The starting design is a 73-residue minibinder that lays two strands and its second helix against a mostly helical surface of the target, an HTH hxlR-type domain-containing protein from Actinomycetota.

Target sequence: MEVTVSSCDVREVLDLVADKWSLFIVANLSDGPRRFTELKRAVDGVSQRMLTVTLRRLERDGILLRTVHAVMPPHVTYELTPLGTSLLHAAAPLIAWSNGNLEQVAAARAAYDAG

Starting binder: SKNTEIRPIDVEMPFEGTVYPLRLYVRVPKGGEAEAALARKAEEAQRLAREKPLAHLAVELQSLENYRELLAQ

Computed backbone of the complex, before any changes:
Amino acid sequence: MEVTVSSCDVREVLDLVADKWSLFIVANLSDGPRRFTELKRAVDGVSQRMLTVTLRRLERDGILLRTVHAVMPPHVTYELTPLGTSLLHAAAPLIAWSNGNLEQVAAARAAYDAG
Amino acid sequence: SKNTEIRPIDVEMPFEGTVYPLRLYVRVPKGGEAEAALARKAEEAQRLAREKPLAHLAVELQSLENYRELLAQ
């Protein structure tokens, strides 16, 4: 089976950024590898099921690397790939814009709804 | 918890040659400890923004959720 470029639409990549949990998880990996339980503790409100689903999607998309450490006892860590780090860099200005303009957007919305 | 409130702090985030003025919404305890907690969170957030801007994104994402919660009240 062959994976083609047409199977990865730009909208699918943008959906990754728009997903509630994906950016939280990716941001919490920015300081280095973490285990599942460390991520669950760091990402407030995420369920075990949602964390599992989201980590699989991020791994499938090449954003993070899941490593099984062949030691006794074995353990698993997750860490950003260079692609994952570049995704954070690309998202950072948009997130900053959002935090810097929330009140202006809210005011504009209130004015529209009043008219 | 129910003994907390959401308050704004202002942070300047330098990132890749641009300085972003952010208003972050953070959770602090209500009552007499509120102002001290707010000052500590502002100082920590500002330090994190300078030293680890990618890690600071987690704080920024949480701020957006806090703002949504504040609007629902």

From the strands, binder F15, Y20 and L22 cover target H89, A92, P93, A96 and N99. From helix 2, binder L54, L57, E60 and L61 reach a largely nonpolar patch that includes target L23, F24, L88 and I95. Binder K52 and R23 form salt bridges with target D31 and E103, respectively.

All structures and binding outcomes here are computed, based on how a model scores the interface, and none is measured. Each step modifies the running best and is compared with it.

## Step 1: E60I

Binder E60, in helix 2, lies against target I95 and has a backbone hydrogen bond with N99. With isoleucine, the design is predicted to bind better and becomes the running best. I60 contacts both target residues, while N99 trades a hydrogen bond with binder S63 for one with R23. A branched hydrocarbon probably suits the nonpolar I95 better than a carboxylate does.

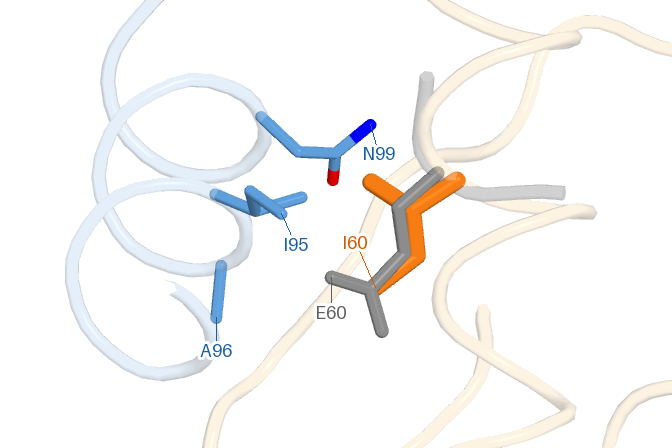
E60I beside target I95, A96 and N99, with the old side chain in gray, the new one in orange and target residues in blue. Each close-up shows one of several predicted models, with close polar atoms joined by dashes; only those that persist from model to model count as bonds in the text.

## Step 2: L24I

On strand 2, binder L24 now only grazes target N99. Predicted affinity is essentially unchanged with isoleucine, so leucine stays. I24 makes the same marginal contact, which may be why moving the branch matters little.

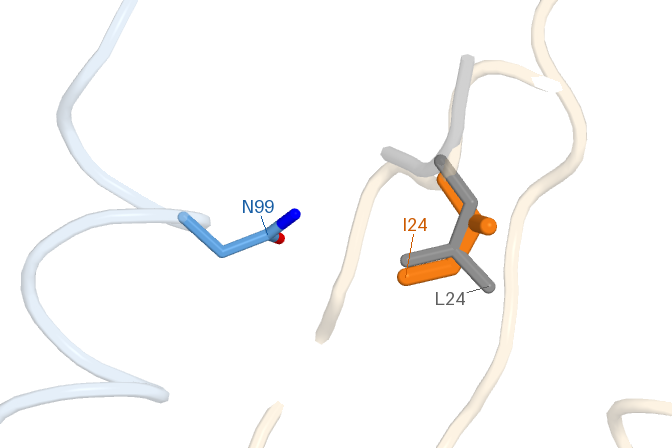
L24I next to target N99.

## Step 3: F15A/Y67R

Binder F15, on strand 1, covers target H89, A92 and P93, and Y67 in helix 2 rests on target L102. The pair is far inferior by the score and is dropped. R67 keeps L102 and adds a salt bridge to target E103, but A15 has no lasting contact, and binder E16 and Y20 lose their hold too. Removing the ring plausibly loosens that whole region, though neither change is tested alone.

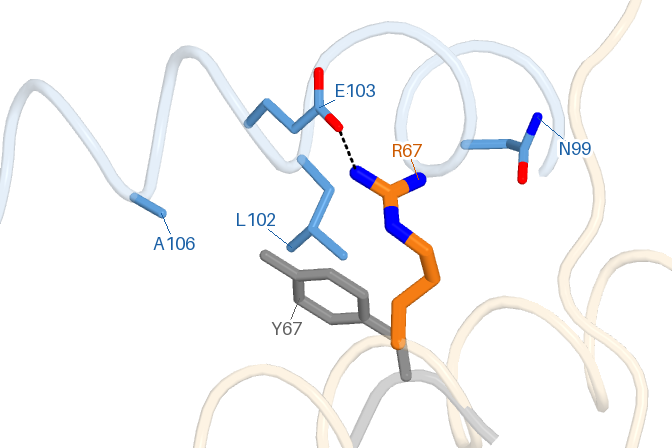
Y67R with target N99, L102, E103 and A106.

## Step 4: K52G/I60M

Binder loop residue K52 pairs with target D31, while I60 sits against target I95 and N99. Predicted affinity falls sharply, and the running best stands. The model cannot place this binder reliably, so there are no new contacts to interpret. The lost charge, a floppier loop or methionine's different shape could each contribute.

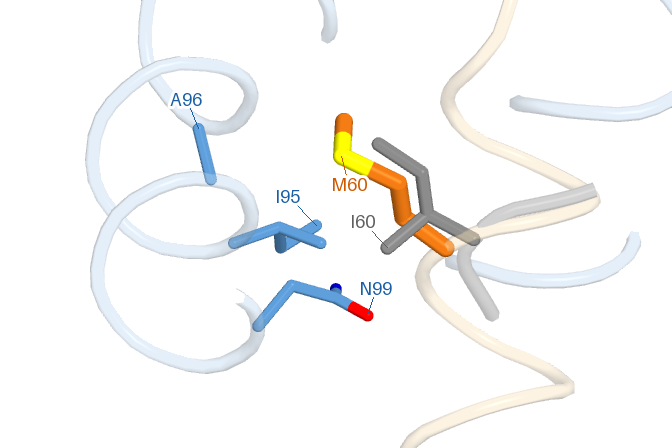
I60M with target I95, A96 and N99.

## Step 5: L61E

In helix 2, binder L61 nestles among target L23, F24 and I95. The glutamate variant is predicted to bind much worse and is discarded. E61 retains only F24. The likely cost is putting a charge that prefers water into a hydrophobic patch.

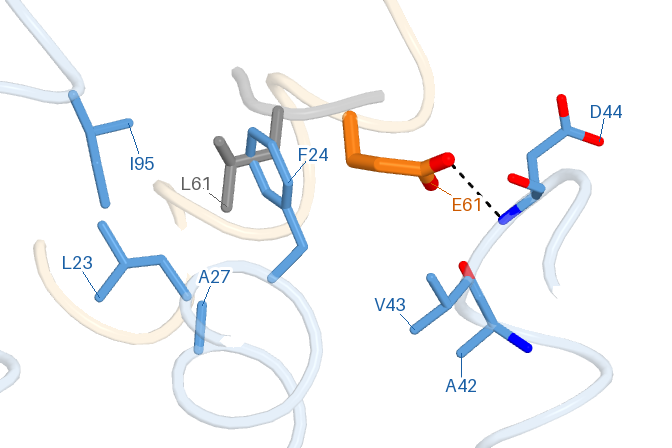
L61E amid target residues including L23, F24 and I95.

## Step 6: L22D/R23K

On strand 2, binder L22 contacts target A96 and N99, and R23 has a backbone hydrogen bond with N99. By the score this design is far inferior, so neither change is kept. K23 preserves that bond and pairs with target E103, but D22 disengages, and binder F15, E16 and Y20 all lose contacts. Aspartate is the likelier cause, since it replaces a packing side chain with a short, charged one.

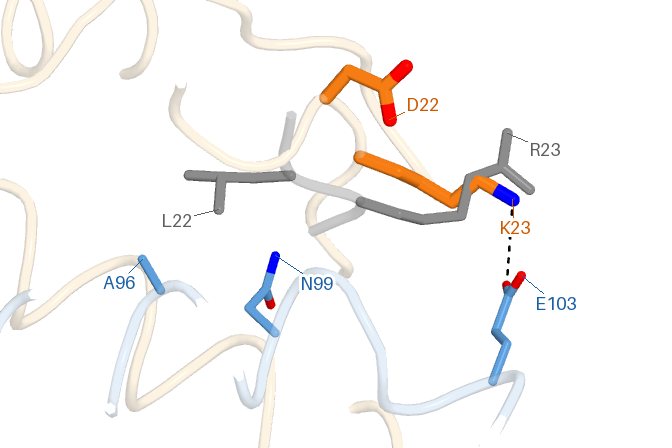
L22D and R23K near target A96, N99 and E103.

## Step 7: L22F/Q62M

Binder L22 lies on target A96 and N99, and Q62 in helix 2 skims target F24 and D44. The result is a large drop in predicted affinity, and the pair is set aside. F22 extends to target I95 and M62 settles on F24, while binder I60 loses I95. The ring may be crowding out its neighbor, although the methionine could share the blame.

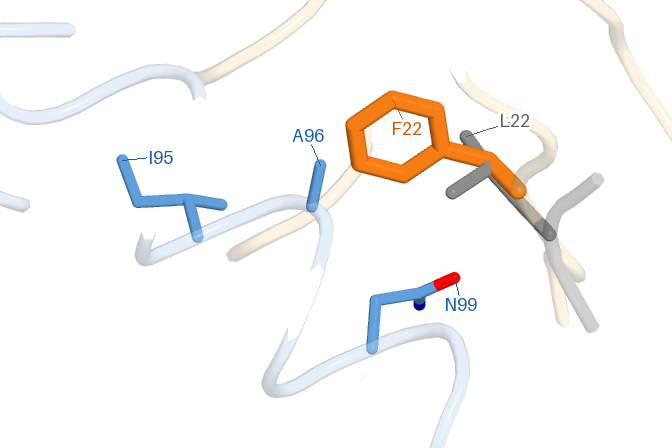
L22F with target I95, A96 and N99.

## Step 8: F15L/Q62M

The same change at binder Q62, near target F24 and D44, now accompanies replacement of F15, which spans target H89, A92 and P93. This variant is predicted to bind worse and is not kept. M62 leans on D44, while L15 only brushes H89 and A92. Leucine seems too small to stand in for the flat ring, but its effect cannot be separated from that of Q62M.

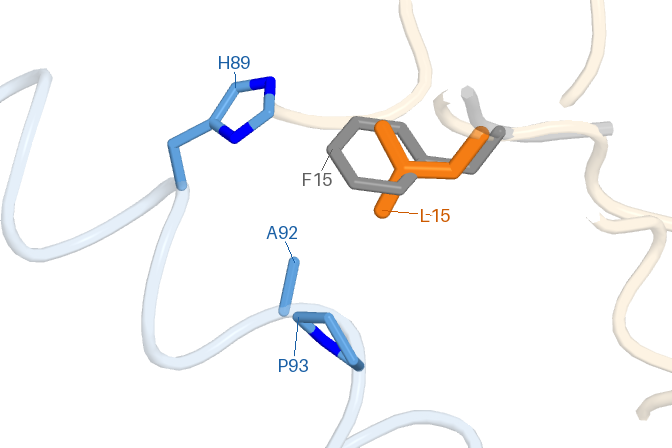
F15L facing target H89, A92 and P93.

## Step 9: L57I/N66Y

Both positions are in helix 2, where binder L57 touches target L88, A92 and I95 and N66 has no consistent partner. The pair is superior by the score and joins the running best. I57 keeps those contacts and adds target A27, and Y66 just reaches target D44. Binder Q62 also gains a hydrogen bond to D44, though L61 loses target I95 and Y25 its bond to target E103. The helix may be seated more favorably, through either change or both.

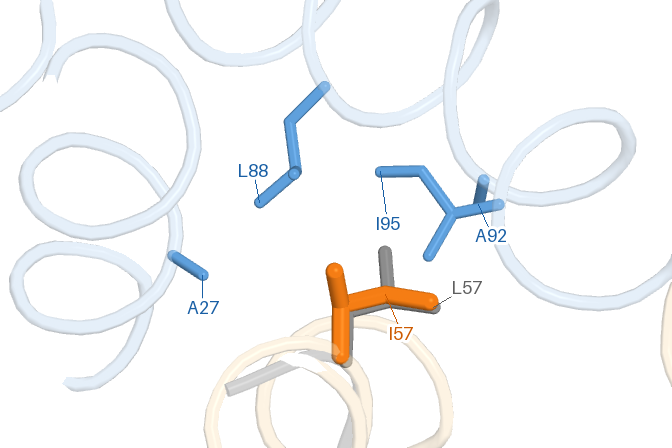
L57I among target A27, L88, A92 and I95.

## Step 10: R23K/K52I

In the running best, binder R23 bonds with target N99 and E103, and K52 forms a salt bridge with target D31. Predicted binding is far weaker after these changes, so both are dropped. No dependable binding arrangement emerges. Lysine preserves the charge at 23 whereas isoleucine removes it at 52, making the D31 pairing a reasonable but unproven suspect.

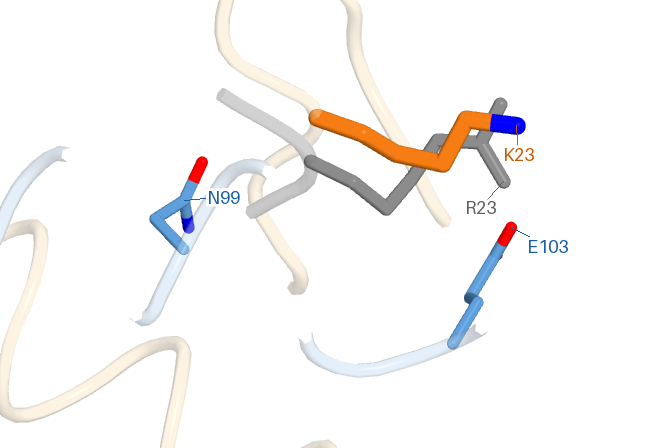
R23K beside target N99 and E103.

## Step 11: E16L/I60F

Binder loop residue E16 hydrogen-bonds to target H89, and I60 now fits against target I95, A96 and N99. The variant proves far inferior by the score and is rejected. Its placement is too uncertain to read contacts from. Leucine cannot make glutamate's side-chain hydrogen bond, and phenylalanine may be too bulky at 60, so either could be responsible.

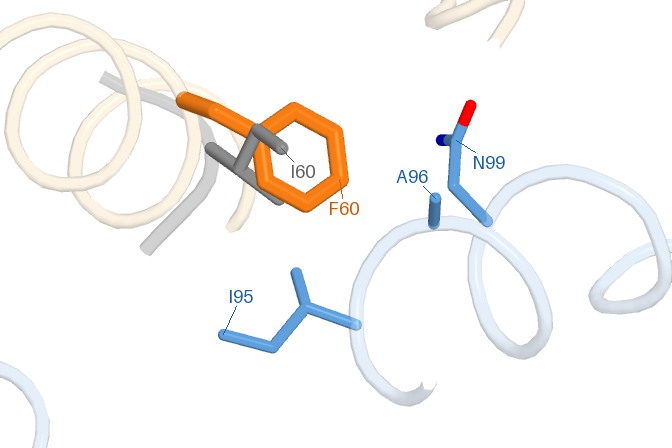
I60F with target I95, A96 and N99.

## Step 12: A58I/Q62Y

Along helix 2, binder A58 touches target A27, while Q62 contacts target F24 and hydrogen-bonds to D44. Predicted affinity falls steeply, leaving the running best as it was. Yet I58 reaches target F24, A27 and N28, and Y62 bonds to the backbone of target A42 and D44. Those gains do not explain the result. Perhaps the larger side chains strain the fit of the helix.

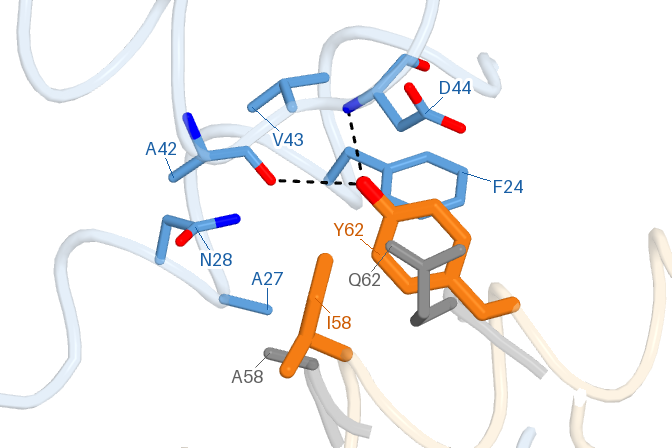
A58I and Q62Y with target F24, A27, N28, A42, V43 and D44.

## Step 13: Q62I

This time binder Q62, the partner of target F24 and D44, changes alone. Isoleucine is inferior by the score, so glutamine remains. I62 loses D44 and keeps only a glancing contact with F24. The site appears to suit a slender side chain that can lie along the ring and offer a polar tip to the aspartate.

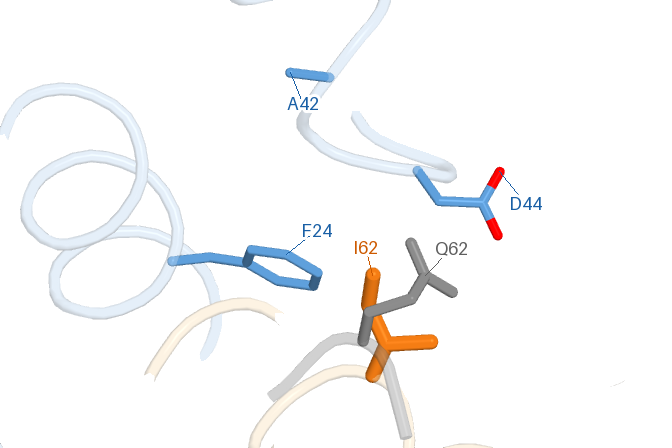
Q62I near target F24, A42 and D44.

## Step 14: R68E

Binder R68, late in helix 2, sits near another positive charge, target K20. Reversing the charge leaves predicted binding about level, and the change is not adopted. E68 does form a salt bridge with K20. If this pair is exposed to solvent, screening by water could explain why it counts for so little.

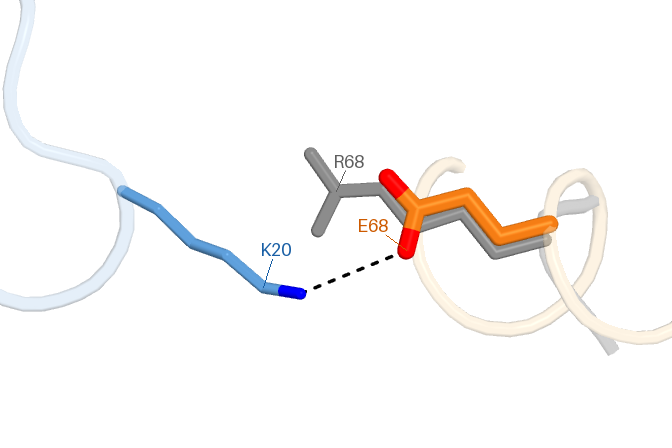
R68E opposite target K20.

## Step 15: R23K/L61I

Binder R23 engages target N99 and E103, and L61 rests against target L23 and F24. The score rates the variant about equal to the running best, which is retained. K23 and I61 keep those same partners, so both conservative changes appear tolerated. That points more firmly to K52I as the trouble in step 10.

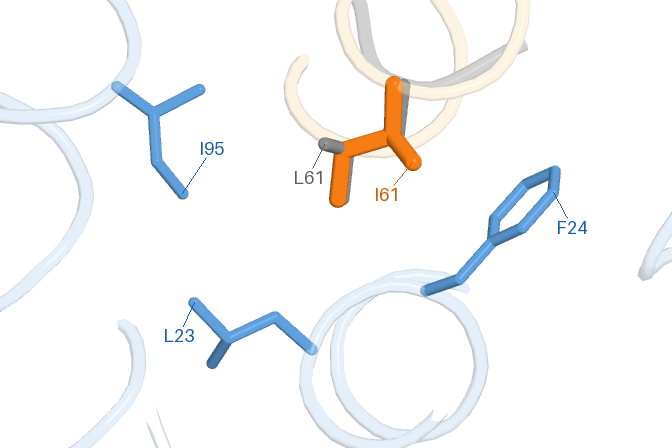
L61I with target L23, F24 and I95.

## Step 16: A55R/E65I

Both helix 2 residues make only light contact, binder A55 with target S30 and D31, and E65 with target K20, F24 and D44. Predicted affinity rises, and the pair is carried forward. R55 forms a salt bridge with D31, a hydrogen bond with target N28 and a backbone bond with S30, despite the nearby positive charge of target R34. I65 sits against F24 and D44. The gain could come from the new polar network, from replacing an acid near D44 with a nonpolar group, or from both.

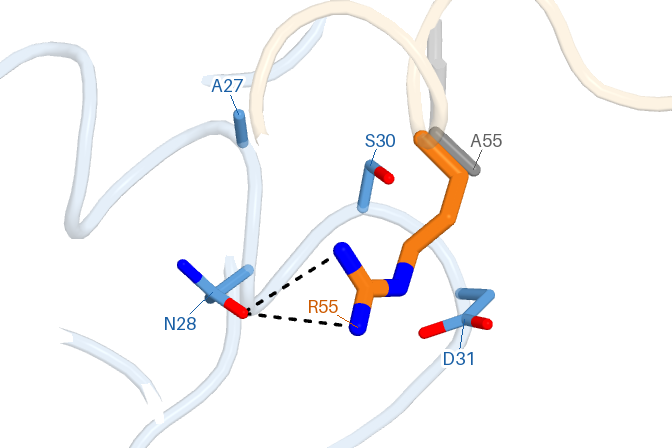
A55R with target A27, N28, S30 and D31.

## Step 17: Y66K

Binder Y66, in helix 2, makes only faint contact with target D44. With lysine, the design is predicted to bind far worse, so tyrosine stays. K66 forms a salt bridge with D44, so the contacts do not account for the loss.

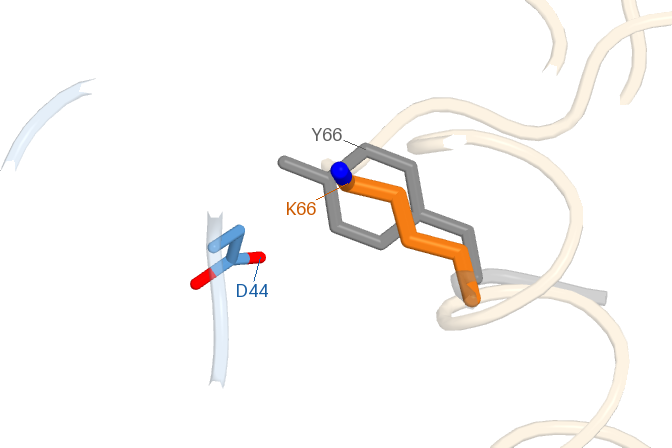
Y66K beside target D44.

## The resulting design

The overall best is the design from step 16. It carries A55R/L57I/E60I/E65I/N66Y, has a confidently modelled interface and is predicted to bind far better than the start.

Final binder: SKNTEIRPIDVEMPFEGTVYPLRLYVRVPKGGEAEAALARKAEEAQRLAREKPLRHIAVILQSLIYYRELLAQ

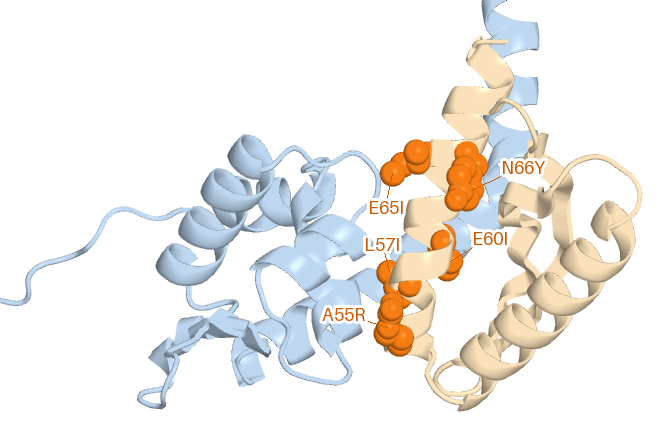
The whole final complex, with the target in pale blue, the binder in pale orange and side chains that differ from the start as orange spheres.

The predictions favor a core of medium-sized aliphatic side chains on helix 2. Binder L54, I57, I60, L61 and I65 cover target L23, F24, A27, L88, A92 and I95, and isoleucine also seems acceptable at 61. On the strands, they favor an aromatic ring at 15 over target H89, A92 and P93, with Y20 and L22 alongside on target A96.

Around that core, the preferred binder residues are polar: E16 for target H89, arginine or lysine at 23 near target N99 and E103, positive side chains at 52 and 55 near target D31, and glutamine at 62 for target D44. Tyrosine is preferred to lysine at 66, for unclear reasons.

The predictions argue against acids at binder positions 60 and 61. On the weaker evidence of paired changes, they also disfavor an acid at 22, a smaller residue at 15, and extra bulk at 22, 58 or 60. Avoid trusting a new salt bridge by itself, since neither the one at 66 nor the one at 68 improves predicted binding.